Mutating a minibinder against the sulfur carrier protein ThiS

The target was the sulfur carrier protein ThiS from Bacteroidota.

Target sequence: MEILLNNKPDKIEGFKKLTVKELLNLKKYTYKMLIVRVNDKTVKSDDYEKTYIKEGDNVAVIHLMTGG

Starting binder, 78 residues: SSIREVLLKVYEKFLKKYPDEKEFLEEIFEVLLEHFEEQLKQQQGQFSEEELDSSFQKKATAIFDLALKNNLSFFSFQ

Computed backbone of the complex, before any changes:
């Protein structure tokens, strides 16, 4: 399937849909201080395992770090 | 002042500037509050409350600013 991930097309092999938790594991986004948004809705960490991502979804994974 | 008061002041500053981003700003607030409270528990009184508050305010301001810039650019593909 293909999604937008942080404004870039990203092809995810072997899934028609997957949870936010599965996406984070596949991409190795296991950092603390993450904000995840799916289609302009924020997904809290308690909801990662029950929130699904499907074909064409717009996903943002934001790691909260200082730039300085 | 407490970590919560520091973060609330920063949050309100950005909410005034970006009122349409309230849900996103609330999530940043909650993530930072949990993180800074954990950091405070780990430090063993090596820093004064004023030193910690100033450090947290600077970090929070930078994090809110960067996250808003990245979030806005993610959805500006025209």
């Amino acid at each position: 399937m293909e999604i937008l991930l942080n404004n870039k097309p990203d092809k995810i092999e072997g899934f028609k849909k997957l949870t936010v938790k599965e996406l984070l594991n596949l991409k190795k986004y296991t950092y603390k201080m993450l904000i995840v948004r799916v289609n302009d809705k924020t997904v809290k960490s308690d909801d990662y395992e029950k929130t699904y991502i499907k074909e064409g979804d717009n996903v943002a994974v934001i790691h909260l770090m200082t730039g300085g | 002042s407490s970590i919560r008061e520091v973060l609330l002041k920063v949050y309100e500053k950005f909410l005034k500037k970006y009122p349409d981003e309230k849900e996103f700003l609330e999530e940043i607030f909650e993530v930072l509050l949990e993180h800074f409270e954990e950091q405070l528990k780990q430090q063993q009184g090596q820093f004064s409350e004023e030193e910690l508050d100033s450090s947290f305010q600077k970090k929070a301001t930078a994090i809110f600013d960067l996250a808003l810039k990245n979030n806005l650019s993610f959805f500006s593909f025209q």

Every structure and binding verdict here came from computation, and none from experiment.

The first design changed the binder by Val31Ala+Lys59Glu, and predicted binding was impaired. Val31, in helix 2, had rested against the target's Met33 and Leu64, while Lys59, in helix 3, had no lasting contact. The variant could not be placed reliably on the target. Shrinking a hydrophobic contact was the likelier cause, though the charge reversal may have contributed. The starting binder remained the running best.

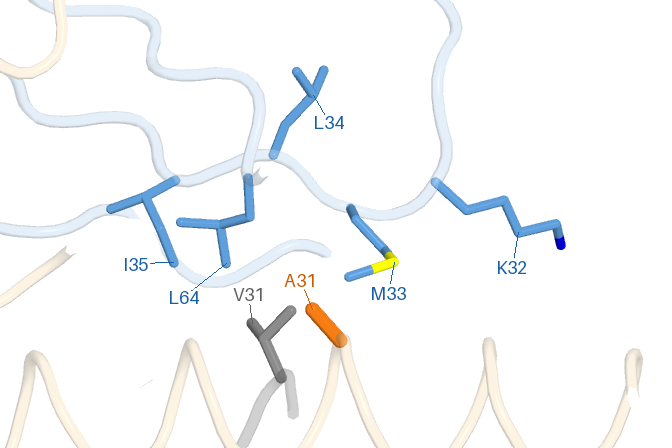
Val31Ala near the target's Met33 and Leu64, with the old side chain gray, the new one orange and target residues blue. These views use one predicted model apiece and draw its polar contacts as dashes; the text goes by what most predictions agree on, which may be fewer bonds.

The Val31Asp+Phe77Leu design came out as detrimental to predicted binding. Again the binding mode was uncertain. Aspartate would put a charge against the target's greasy Met33 and Leu64, where shedding its water would be costly. Phe77, in helix 3, had touched the target's Asn7, and its share of the loss could not be separated.

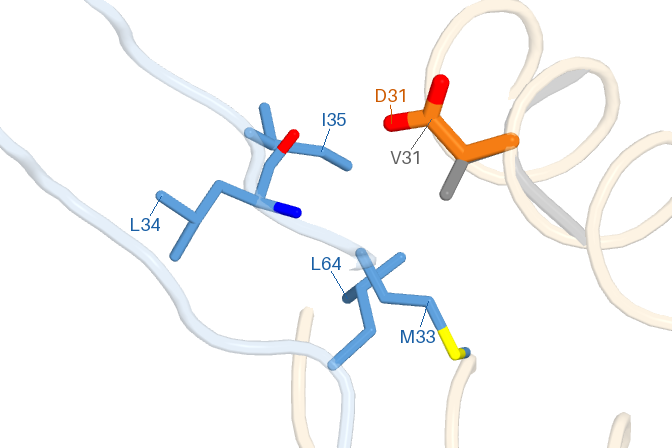
Val31Asp near the target's Met33 and Leu64, with the variant laid onto the earlier pose.

Next came Ile28Phe+Phe74Asn+Phe77Thr, which lowered predicted affinity relative to the running best. Ile28, in helix 2, had met the target's Ile35. Phe74, in helix 3, had covered the target's Asn6, Asn7, Ala60 and Ile62, with a backbone hydrogen bond to Asn7. No dependable complex emerged, plausibly because small polar residues could not cover what the rings had, or because Phe28 fitted poorly.

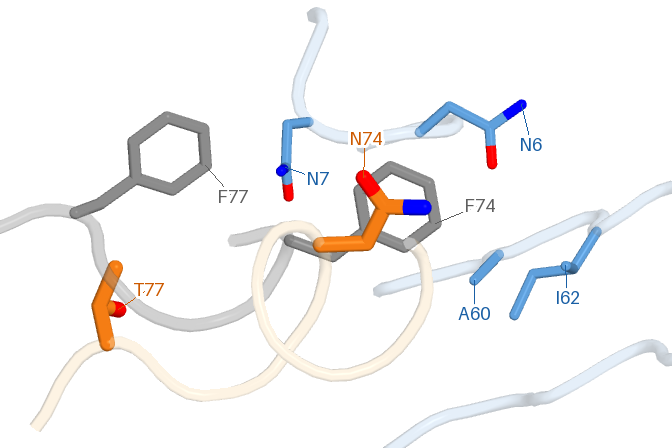
Phe74Asn+Phe77Thr near the target's Asn6, Asn7, Ala60 and Ile62, with the variant laid onto the earlier pose.

Introduced into the binder, Asn71Leu+Phe77Asn left predicted affinity about the same. Asn71, in helix 3, had only grazed the target's Arg37, whereas leucine reached the hydrophobic Ile35 and Ile62. However, Asn77 let go of the target's Asn7, the binder's Phe24 lost Ile62, and its Ile63 lost Leu64 and Thr66. Gains and losses may have cancelled, and neither mutation was kept.

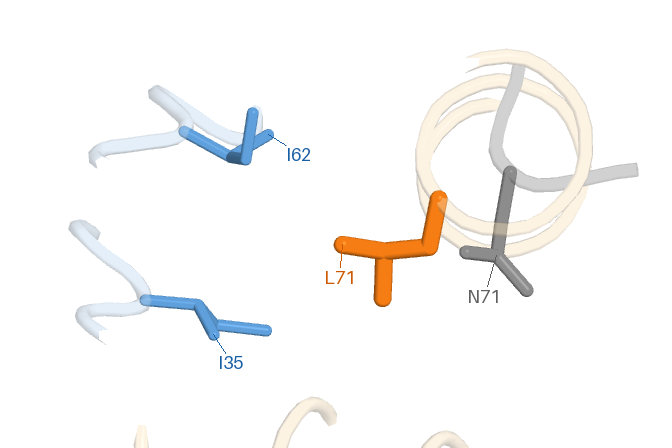
Asn71Leu beside the target's Ile35 and Ile62, with the old binder laid onto the new pose.

The Glu5Ala+Phe74Trp design was predicted to bind about as tightly as the running best. Position 5, in helix 1, made no stable target contact with either residue. Trp74 merely brushed the target's Asn7, giving up the broad footprint of phenylalanine, and the binder's Phe77 also left Asn7. The contacts did not explain why this cost so little. The running best was unchanged.

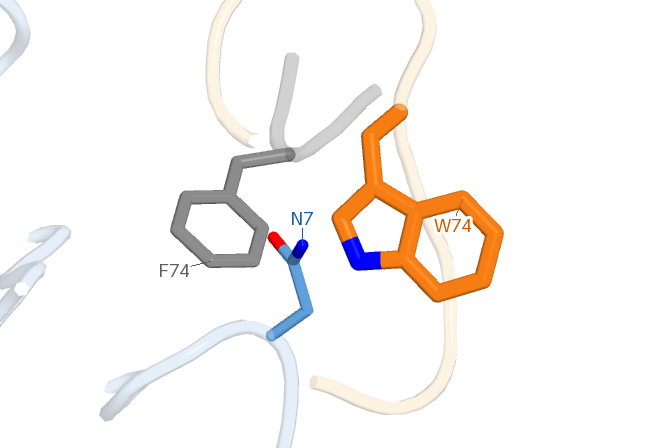
Phe74Trp beside the target's Asn7, with the old binder laid onto the new pose.

For Phe24Trp+Glu30Val+Phe77Ser, the computed effect on binding was unfavorable. In helix 2, Phe24 had lain across the target's Ile35, Arg37 and Ile62, and Glu30 had formed a salt bridge with Lys44. The variant's placement was unreliable. A bulkier ring, the missing charge and the loss of the ring at 77 were all possible causes.

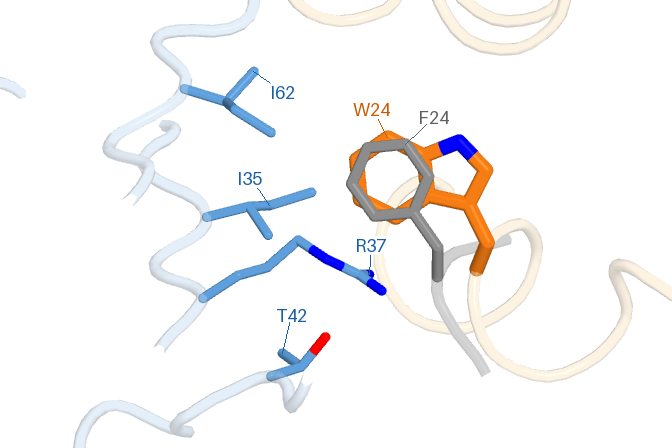
Phe24Trp among the target's Ile35, Arg37, Thr42 and Ile62.

Changing the binder by Ile28Phe+Phe74His weakened predicted binding, and the complex could not be modelled with confidence. Histidine is smaller and more polar than phenylalanine, so it may have suited the target's Ala60 and Ile62 less well. Ile28Phe had also appeared in the Phe74Asn design, however, and could have accounted for both results.

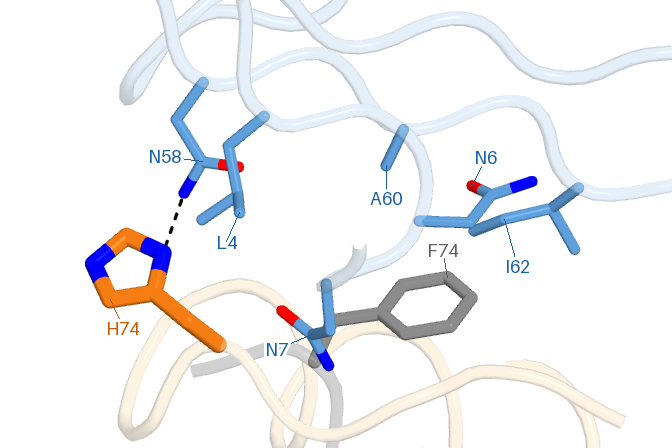
Phe74His near the target's Asn6, Asn7, Ala60 and Ile62.

The Ser73Asn+Phe74Trp design proved inconsequential for predicted binding. Ser73, in helix 3, had made a backbone hydrogen bond to the target's Asn7, which Asn73 did not retain. Trp74 leaned on Asn7 alone, and the binder's Phe77 again lost that residue. Tryptophan seemed tolerated despite the thinner contacts, but the starting binder was still the running best.

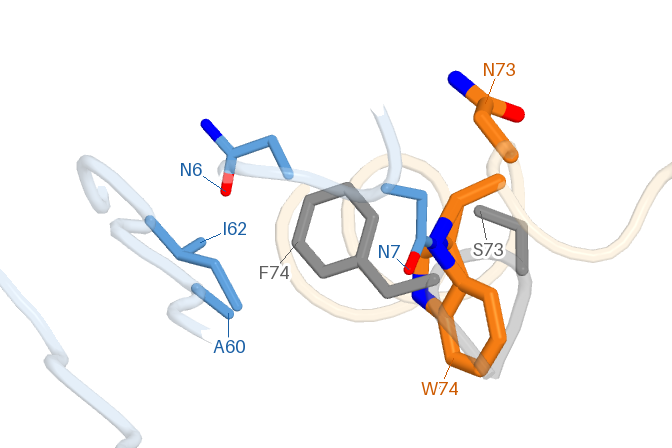
Ser73Asn+Phe74Trp near the target's Asn6, Asn7, Ala60 and Ile62.

With Phe74Trp+Phe77Gly, predicted affinity rose above that of the running best. This time Trp74 covered the target's Asn6, Asn7, Ala60 and Ile62, while Gly77 made no persistent contact. The binder's Glu21 gained a salt bridge to Arg37, its Asn71 settled against Arg37, and its Glu27 reached Lys44, although Ser73 lost its hydrogen bond. Both earlier Trp74 designs had retained Phe77, so removing that nearby ring may have given the indole room. Glycine was never tested alone, and the pair was carried forward as the running best.

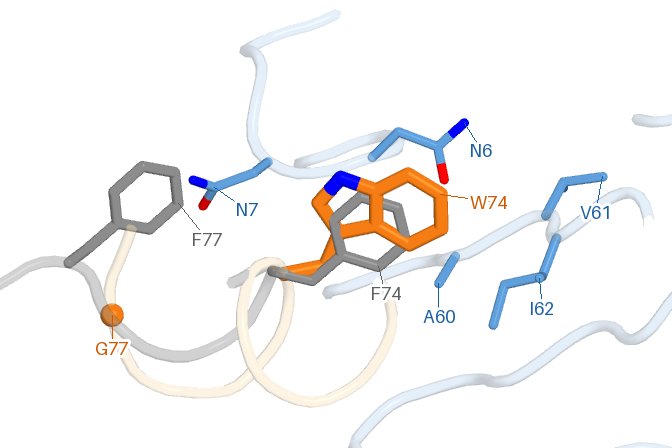
Phe74Trp+Phe77Gly beside the target's Asn6, Asn7, Ala60 and Ile62.

Added to that binder, Leu8Gln+Glu23Asp+Leu66Asn improved predicted affinity. Glu23, in helix 2, had simply rested on the target's Thr42. The shorter aspartate kept that contact, hydrogen bonded to the Thr42 backbone and formed a salt bridge with Arg37. Positions 8 and 66 had no stable target contact before or after. Elsewhere, the binder's Asn71 gained Ile62 and its Glu38 lost a salt bridge to Lys32. Asp23 offered the most direct explanation, without being isolated, and all three mutations joined the running best.

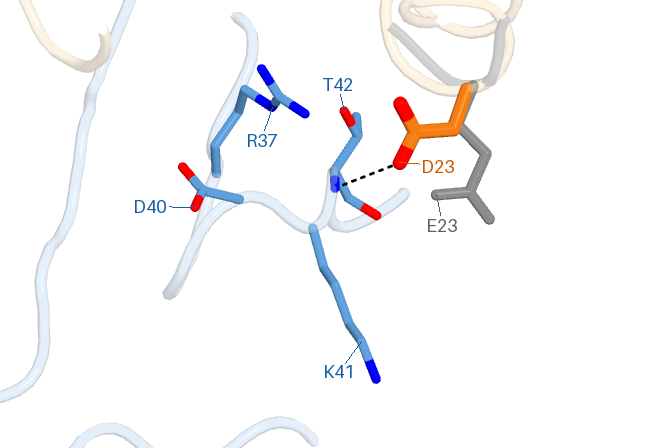
Glu23Asp beside the target's Arg37 and Thr42.

The Glu27Leu+Val31Gln+Ile63Ala design was predicted to bind far less tightly than the running best. Glu27, in helix 2, had spanned the target's Ile35, Thr42 and Lys44, but leucine kept only Ile35. Gln31 hydrogen bonded to the target's Leu34 backbone and kept Leu64, yet lost Met33. Ala63, in helix 3, scarcely reached Leu64 and Met65, where isoleucine had engaged both along with Thr66. The binder's Asp23 also left Thr42. New contacts, including the binder's Leu32 with Met65, apparently could not offset the thinner packing.

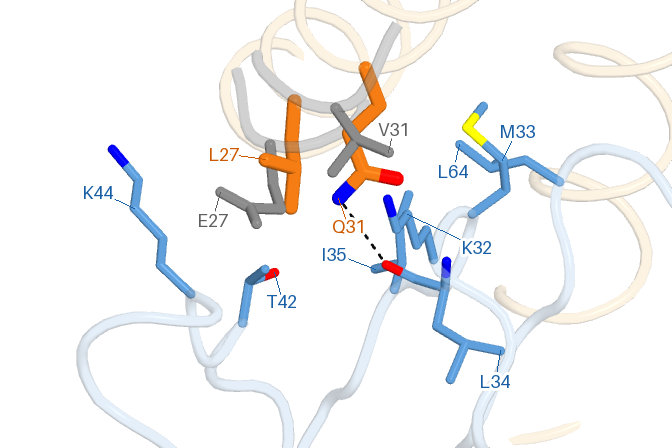
Glu27Leu+Val31Gln near the target's Met33, Leu34, Ile35, Thr42, Lys44 and Leu64.

For Ile28Phe+Asn71Met, the predicted effect was strongly unfavorable. Met71 still lay against the target's Arg37 and Ile62 but could not reproduce asparagine's hydrogen bond to Arg37. Phe28 touched Ile35 and added Leu64, while the binder's Phe24 lost Arg37 and its Ile63 lost Leu64, suggesting that the ring displaced its neighbors. Every design containing Phe28 had fared worse, though always alongside other mutations.

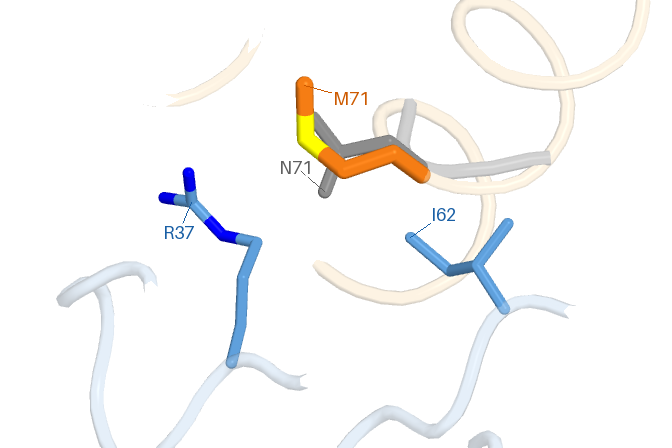
Asn71Met beside the target's Arg37 and Ile62.

The binder was then changed by Asn70Gln+Phe75Lys, and predicted binding was greatly enhanced. Asn70, in helix 3, had lacked a lasting contact, while the longer glutamine lay against the target's Ile62 and hydrogen bonded to the His63 backbone. Lys75 gave up phenylalanine's contacts with Arg37, Asp40, Asn58 and Ala60, and brought a positive charge close to Arg37, normally a liability. Meanwhile the binder's Trp74 gained contact with Arg37, a hydrogen bond to Asn58 and a backbone hydrogen bond to Asn7. It may have moved into space vacated by Phe75. The two contributions could not be separated, and this became the running best.

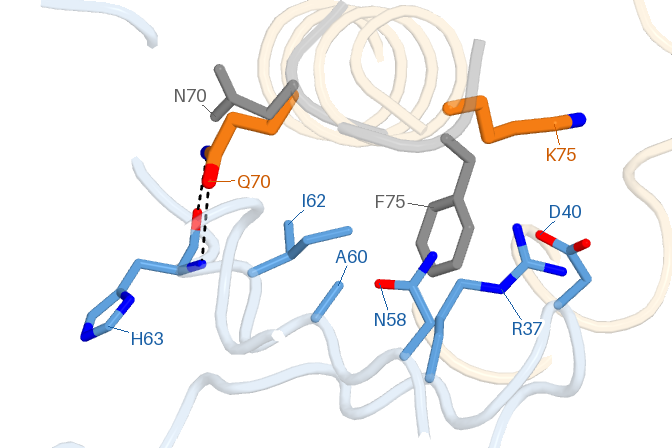
Asn70Gln+Phe75Lys near the target's Arg37, Asp40, Asn58, Ile62 and His63.

The Glu27Tyr+Ser73Asn design was judged detrimental to predicted binding. Tyr27 preserved glutamate's contacts with the target's Ile35, Thr42 and Lys44, and its hydrogen bond to the Ser45 backbone. Asn73 added a backbone hydrogen bond to Asn7, and the binder's Glu30 paired with Lys44. However, the binder's Asp23 lost its hold on Thr42, perhaps because the ring, a helical turn away, disturbed it.

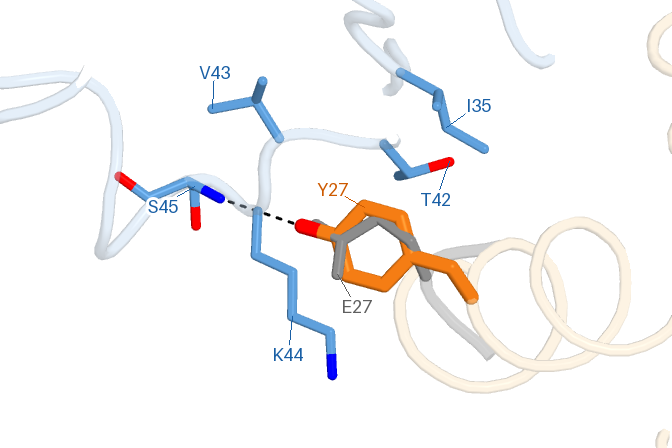
Glu27Tyr beside the target's Ile35, Thr42, Lys44 and Ser45.

Next, Glu12Arg+Glu27Tyr+Ile28Ala lowered predicted affinity relative to the running best. Position 12, in helix 1, stayed clear of the target. Tyr27 again kept glutamate's contacts while the binder's Asp23 lost Thr42. Ala28 hardly reached the target's Ile35 and Leu64, which isoleucine had covered, and the binder's Phe24 lost Arg37. New contacts from the binder's Glu30 to Lys44, and from its Asn66 to Met65 and Thr66, apparently did not compensate.

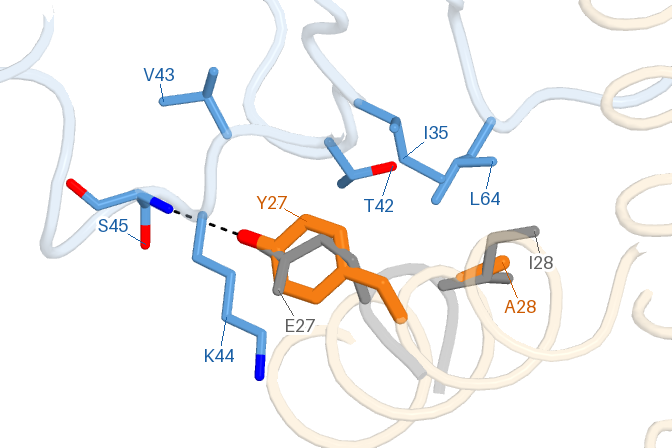
Glu27Tyr+Ile28Ala near the target's Ile35, Thr42, Lys44 and Leu64.

Introduced into the running best, Gln42Lys+Ala67Gly compromised predicted affinity. The binder's position 42, in helix 2, had no stable target contact either way, and position 67, in helix 3, only skimmed the target's Ile62 and Leu64 in both forms. Local contacts therefore explained little. Glycine may have loosened the helix, and farther away the binder's Glu21 lost Arg37 and its Asp23 lost Thr42, although Glu30 gained Lys44.

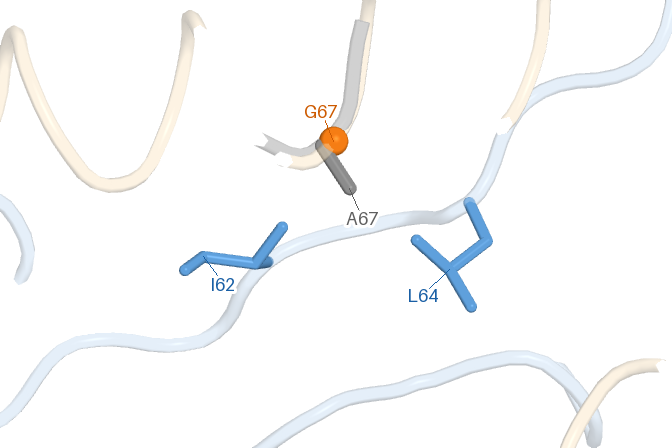
Ala67Gly beside the target's Ile62 and Leu64.

The best design overall carried Leu8Gln+Glu23Asp+Leu66Asn+Asn70Gln+Phe74Trp+Phe75Lys+Phe77Gly. It was predicted to bind far better than the starting binder, with a confidently modelled interface.

Final binder: SSIREVLQKVYEKFLKKYPDEKDFLEEIFEVLLEHFEEQLKQQQGQFSEEELDSSFQKKATAIFDNALKQNLSWKSGQ

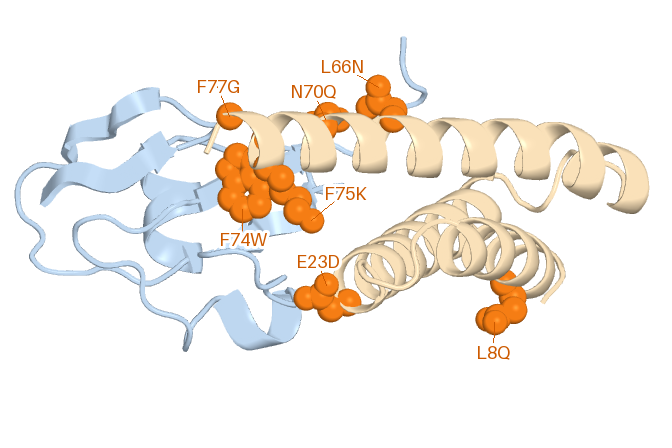
The whole final complex, with the target pale blue, the binder pale orange and side chains that differ from the start as orange spheres.

The predictions favored a binder that covered the target's hydrophobic Met33, Ile35, Ile62 and Leu64 with well-fitted side chains: phenylalanine at binder position 24, isoleucine at 28 and 63, and valine at 31. At 74 they favored tryptophan, spread over the target's Asn6, Arg37, Asp40, Asn58, Val59 and Ala60, once the phenylalanines at 75 and 77 were gone.

Around that core, they favored polar residues of suitable length. The binder's Glu21, Asp23 and Asn71 engaged the target's Arg37, Asp23 also held Thr42, Glu27 reached the Ser45 backbone, and Gln70 reached the His63 backbone.

The changes to avoid, with the caveat that all were tested in combinations, were smaller or polar residues at 31, alanine or phenylalanine at 28, alanine at 63, small polar residues at 74, and leucine or tyrosine at 27. Tryptophan at 24, methionine at 71 and glycine at 67 also appeared only in designs predicted to bind less well.